# Antibody variants against an ArsR/SmtB family transcription factor

A loop proline, ringed by antibody side chains, marks this site on an ArsR/SmtB family transcription factor from Actinomycetes. All structures and binding changes here are computed, and none is confirmed by measurement.

Target: MADPTRPKLLTQIHLHPDSRVGELAEACGVTPTAASQALRVLRDQGWVEAHQQGPSVRYRLVDGAVHTVLHLMGQTHDH

Starting Fv: VH: QVQLVQSGAEVKKPGASVKVSCKAFGYTFTDYVIHWVRQAPGQGLEWVGWIYLKNGKTNYAQKFQGRVTMTRDTSISTAYMELSRLRSDDTAVYYCARNDKEWGALGIWGQGTMVTVSS VL: DIQMTQSPSSVSASVGDRVTIACRASESVSYDLNWYQQRPGKAPQLLIYAADTLQSGVPSRFSGSGSGTDFTLTINSLQPEDFATYYCQQSDSDPYTFGGGTKLEIK

H: and L: mark the binder's heavy and light chains, each numbered sequentially. Unprefixed residues, like that proline, Pro55, are the target's.

## Step 1

H:Asp31His, H:Glu102Phe and L:Ser30Lys come together. H:Asp31 grazes Gln52, L:Ser30 meets Glu26, and H:Glu102 lies against Val21 while hydrogen-bonding to Ser36 and Tyr59.

With the start as baseline, these swaps sharply lower predicted affinity. No reliable pose emerges, though phenylalanine cannot make the glutamate's hydrogen bonds.

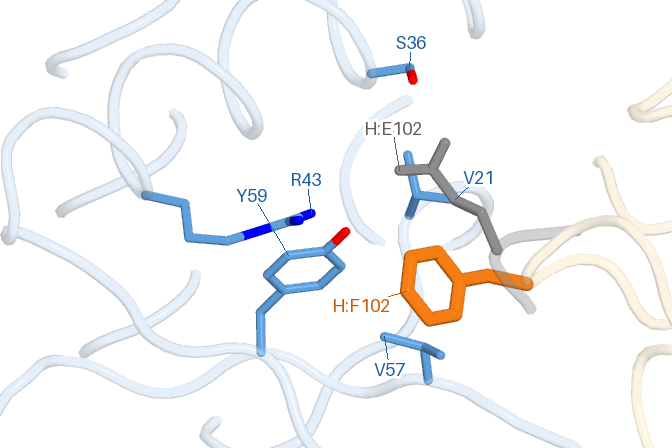
H:Glu102Phe overlaid on the earlier pose, old side chain gray and new orange, with Val21, Ser36 and Tyr59 blue. Each close-up shows one of several predicted models, with close polar atoms joined by dashes; the discussion ignores those that don't recur across predictions.

## Step 2

H:Tyr52His changes a residue resting on Gln52, while H:Glu102Met and L:Ser30Met again replace the partners of Tyr59 and Glu26.

The computed effect on binding is strongly negative. The pose is uncertain; losing the glutamate is a suspect, but is not isolated.

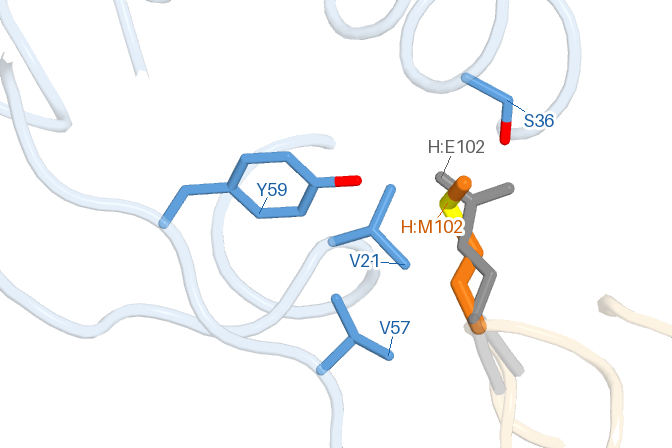
H:Glu102Met beside Val21, Ser36, Val57 and Tyr59.

## Step 3

L:Asp32Tyr replaces a CDR-L1 residue salt-bridged to Arg20.

Modelled with the target, the variant is seemingly a stronger binder and becomes the current lead. Tyrosine covers Arg20 and Gly22 and hydrogen-bonds to the Gly22 backbone, while L:Ser30 gains a hydrogen bond to Glu26. Glycine probably leaves room on the helix for a ring, and L:Asp92 still pairs with Arg20.

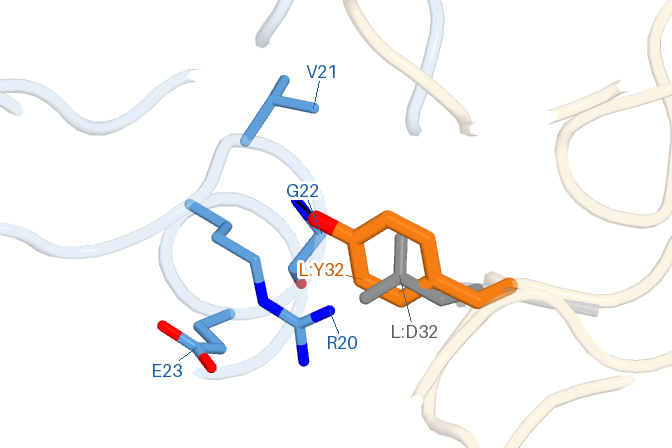
L:Asp32Tyr with Arg20 and Gly22.

## Step 4

The swaps are H:Val33Thr, L:Tyr32Arg and L:Asp92Trp. The valine touches Pro55, the tyrosine covers Arg20 and Gly22, and the aspartate holds Arg20 by a salt bridge and a backbone hydrogen bond.

For this trio, predicted binding worsens greatly, leaving no dependable pose. Adding positive charge near Arg20 while removing its counter-charge may be responsible.

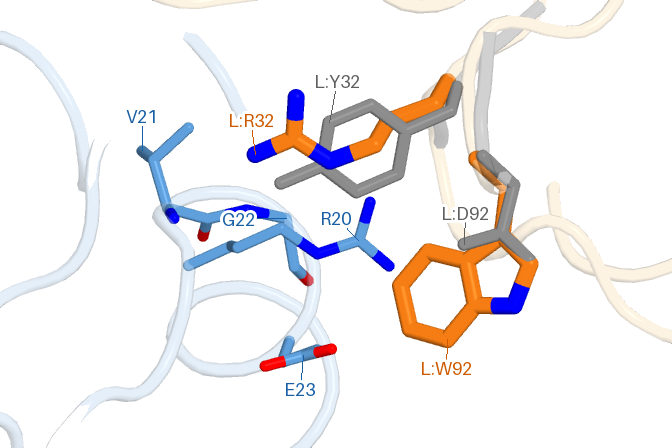
L:Tyr32Arg and L:Asp92Trp overlaid on the earlier pose near Arg20 and Gly22.

## Step 5

H:Lys101Pro joins L:Ser30Ile and L:Tyr31Met. In the current lead, the CDR-H3 lysine only skims Gln52 and Pro55 through Val57. The serine hydrogen-bonds to Glu26, and the tyrosine contacts Ala25, Glu26 and Pro32.

Relative to the current lead, predicted binding improves, and all three carry forward. Proline sits against Val57, restoring a backbone hydrogen bond present at the start. Isoleucine leans on Glu26, methionine keeps the tyrosine's partners, and H:Trp103 gains a hydrogen bond to Ser36. Proline may steady the loop, but credit cannot be assigned.

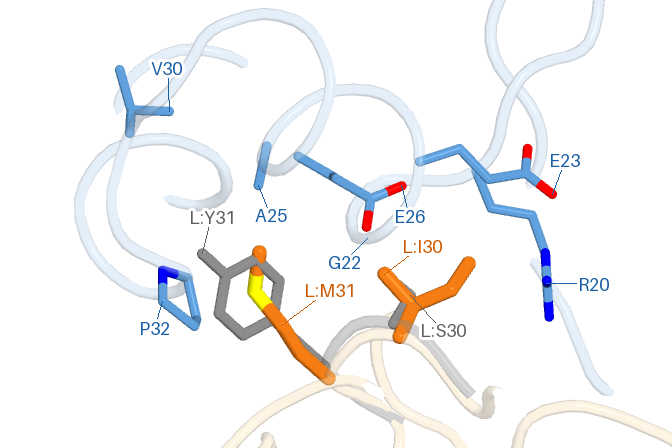
L:Tyr31Met and L:Ser30Ile with Ala25, Glu26 and Pro32.

## Step 6

This step combines H:Val33Leu, H:Tyr52Glu and L:Ser91Glu. The valine meets Pro55, the tyrosine rests on Gln52 and Gln53, and the serine brushes Arg20.

The variant is expected to bind more weakly than the current lead. Leucine reaches Gly54 as well as Pro55, but both glutamates only graze the target, and H:Asn99 loses its packing against Pro55. The missing aromatic ring may contribute.

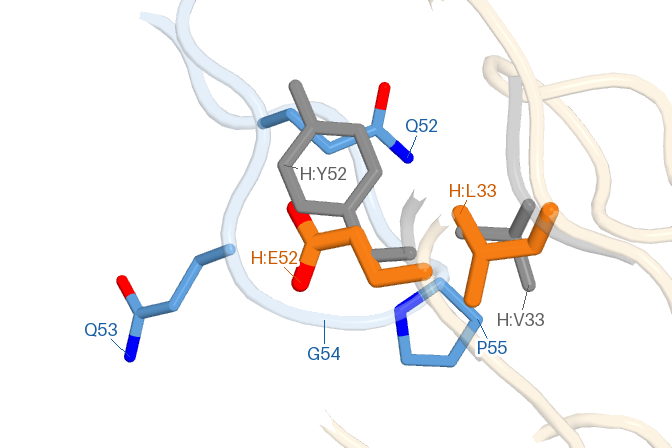
H:Val33Leu and H:Tyr52Glu along Gln52 through Pro55.

## Step 7

H:Asp31Tyr and H:Val33Asn alter residues that graze Gln52 and contact Pro55, respectively. H:Glu102Leu replaces one that lies against Val21 and Tyr59 and hydrogen-bonds to the latter.

Against the current lead, the swaps greatly lower predicted affinity. Tyrosine and asparagine keep their predecessors' contacts. Leucine touches Val21 and Val57 but cannot hydrogen-bond to Tyr59, a plausible cause.

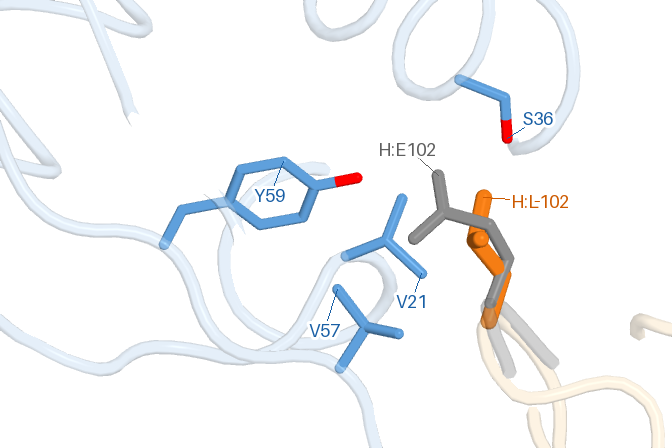
H:Glu102Leu among Val21, Ser36, Val57 and Tyr59.

## Step 8

L:Tyr32Trp enlarges the ring that covers Arg20 and hydrogen-bonds to Gly22.

Its modelled effect on binding is negative. Tryptophan spans Arg20, Val21 and Gly22 but loses the hydrogen bond, and L:Asp92 now sits near the like-charged Glu23. Extra surface apparently cannot replace a well-placed hydroxyl.

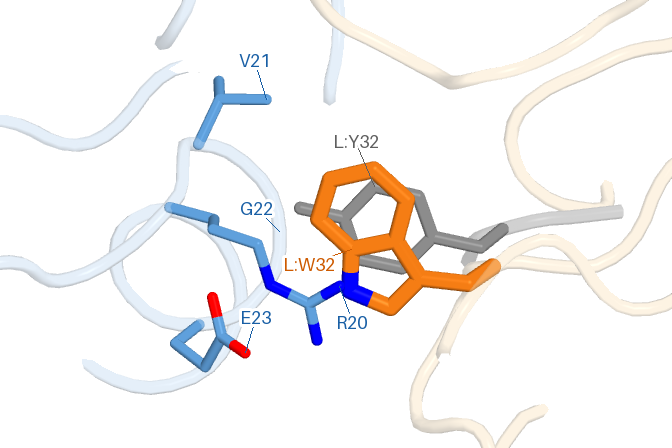
L:Tyr32Trp beside Arg20 through Glu23.

## Step 9

H:Pro101Val changes the residue that rests on Val57 and pairs with its backbone.

In the model, the variant seems to bind about as well, and proline stays. Valine keeps the packing without the hydrogen bond, while H:Val33 and H:Tyr52 reach Gly54, perhaps compensating.

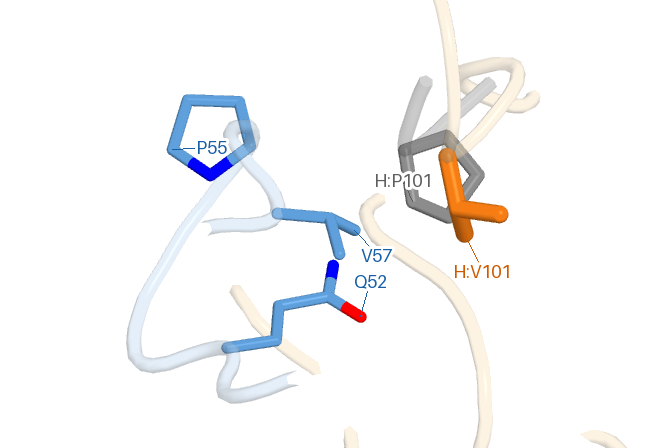
H:Pro101Val with Gln52, Pro55 and Val57.

## Step 10

The swaps are H:Lys57Gln, L:Met31Phe and L:Asp52Ser. The lysine skims Gln53, the aspartate skims Pro32, and the methionine lies across Ala25, Glu26 and Pro32.

Here predicted binding improves, making this the current lead. Phenylalanine keeps the methionine's partners, glutamine grazes Gly54, and serine makes no lasting contact. A rigid ring or less charge beside Pro32 might help, but the contacts do not explain the gain.

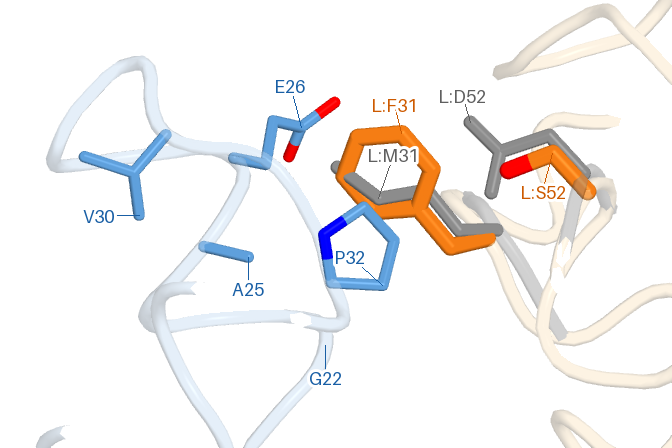
L:Met31Phe and L:Asp52Ser with Ala25, Glu26 and Pro32.

## Step 11

H:Asn99Asp, H:Asp100Met and L:Thr53Ile come together. The asparagine sits against Pro55 and hydrogen-bonds to its backbone, the aspartate brushes Pro55, and the threonine brushes Thr33.

Computed binding persists roughly unchanged, so the current lead stands. Isoleucine settles on Pro32 and Thr33, but H:Asp99 loses the hydrogen bond, methionine has no steady contact, and H:Pro101 loses its backbone bond to Val57. Gains and losses may cancel.

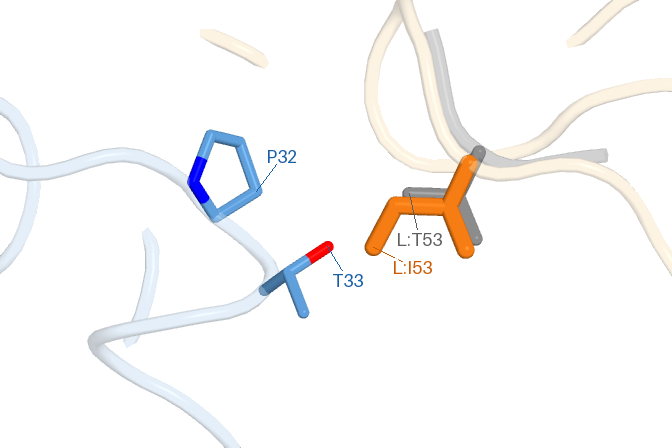
L:Thr53Ile beside Pro32 and Thr33.

## Step 12

L:Tyr96Phe removes the hydroxyl from a CDR-L3 ring that just reaches Pro55.

The variant is expected to bind on par with the current lead and is not kept. Phenylalanine makes fuller contact with Pro55, and the hydroxyl seems dispensable.

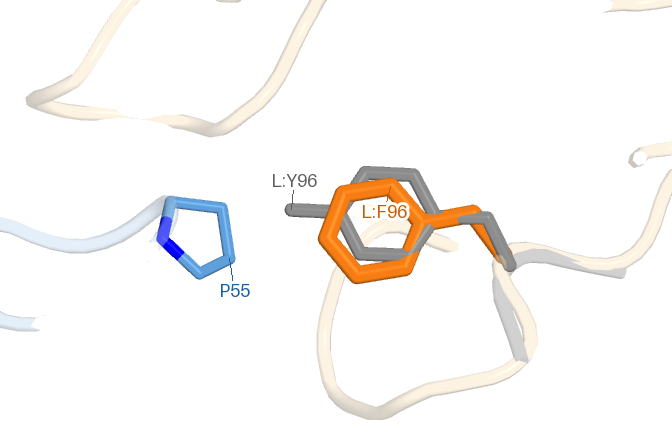
L:Tyr96Phe next to Pro55.

## Step 13

H:Val33Gln, L:Phe31Gln and L:Tyr32Lys replace side chains lying on Pro55, the Ala25–Glu26–Pro32 patch and the Arg20–Gly22 patch, respectively.

With the current lead as baseline, they lower predicted affinity steeply. The model cannot place the binder reliably. Flexible polar side chains probably cover these surfaces poorly, and lysine may repel Arg20.

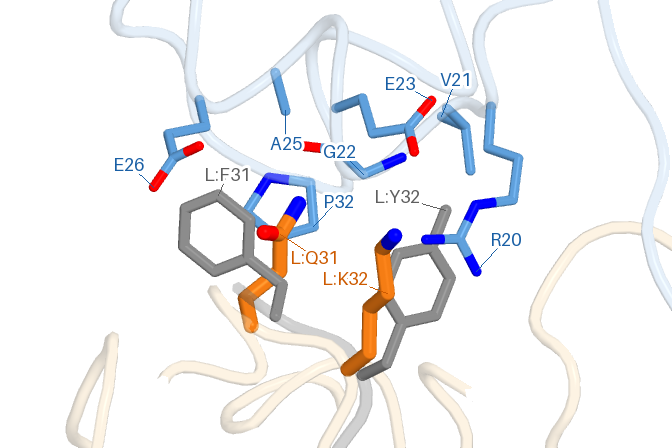
L:Tyr32Lys and L:Phe31Gln overlaid on the earlier pose near Arg20, Gly22, Glu26 and Pro32.

## Step 14

L:Ala50Val enlarges a CDR-L2 residue resting on Pro32.

The predicted effect on binding is negative. Valine still touches Pro32, and L:Tyr96 settles onto Pro55. The branched side chain may crowd a tight spot, though the contacts show no clear cause.

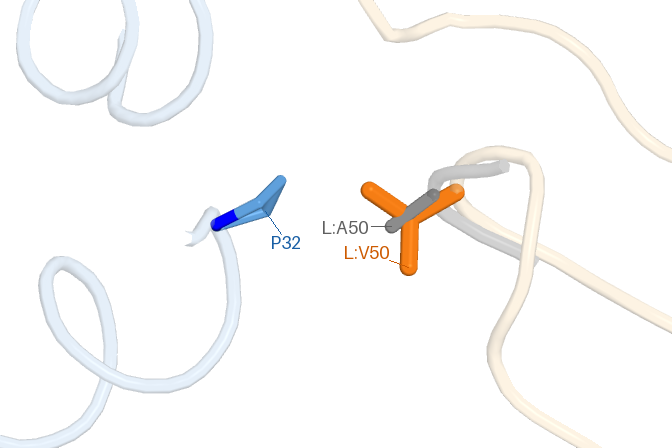
L:Ala50Val beside Pro32.

## Step 15

L:Phe31Tyr accompanies L:Thr53Ile and L:Tyr96Trp. The phenylalanine covers Ala25, Glu26 and Pro32, while L:Thr53 and L:Tyr96 graze Thr33 and Pro55, respectively.

The modelled variant is seemingly no different as a binder, and the current lead stays. L:Tyr31 keeps the same partners, isoleucine meets Pro32 and Thr33, and tryptophan leans on Pro55. The added contacts bring no evident net benefit.

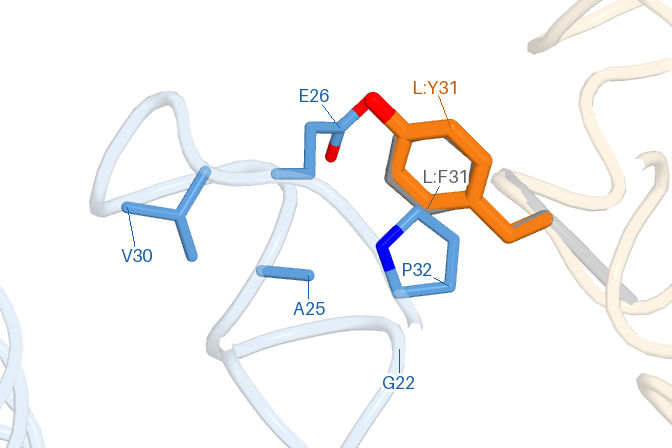
L:Phe31Tyr with Ala25, Glu26 and Pro32.

## What the predictions favor

The best design comes from step 10 and is predicted to bind far better than the start. Its net swaps are H:Lys57Gln, H:Lys101Pro, L:Ser30Ile, L:Tyr31Phe, L:Asp32Tyr and L:Asp52Ser.

Final Fv: VH: QVQLVQSGAEVKKPGASVKVSCKAFGYTFTDYVIHWVRQAPGQGLEWVGWIYLKNGQTNYAQKFQGRVTMTRDTSISTAYMELSRLRSDDTAVYYCARNDPEWGALGIWGQGTMVTVSS VL: DIQMTQSPSSVSASVGDRVTIACRASESVIFYLNWYQQRPGKAPQLLIYAASTLQSGVPSRFSGSGSGTDFTLTINSLQPEDFATYYCQQSDSDPYTFGGGTKLEIK

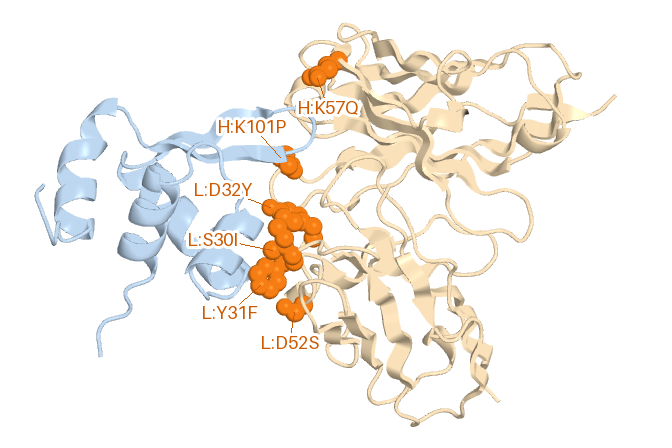
The final complex, target pale blue and binder pale orange, with side chains that differ from the start as orange spheres.

Around Arg20 and the helices, the predictions most clearly favor L:Tyr32, whose ring and hydroxyl engage Gly22, with L:Asp92 supplying the charge for Arg20. They also favor small L:Ala50 against Pro32. Hydrophobic L:Ile30 and L:Phe31 cover Glu26 and its neighbors, though their support comes only from combined swaps.

In the heavy chain, the favored design keeps H:Glu102 hydrogen-bonded to Tyr59, with H:Val33, H:Tyr52 and H:Asn99 around the Pro55 loop. H:Trp50 and H:Trp103 add aromatic packing but are untested. Either proline or valine suits H:101, and L:96 tolerates other aromatic rings.

The predictions argue against tryptophan at L:32 and valine at L:50. Less directly, because the swaps come in groups, they disfavor replacing H:Glu102 with a hydrophobic residue, giving up H:Tyr52, or placing positive charge beside Arg20.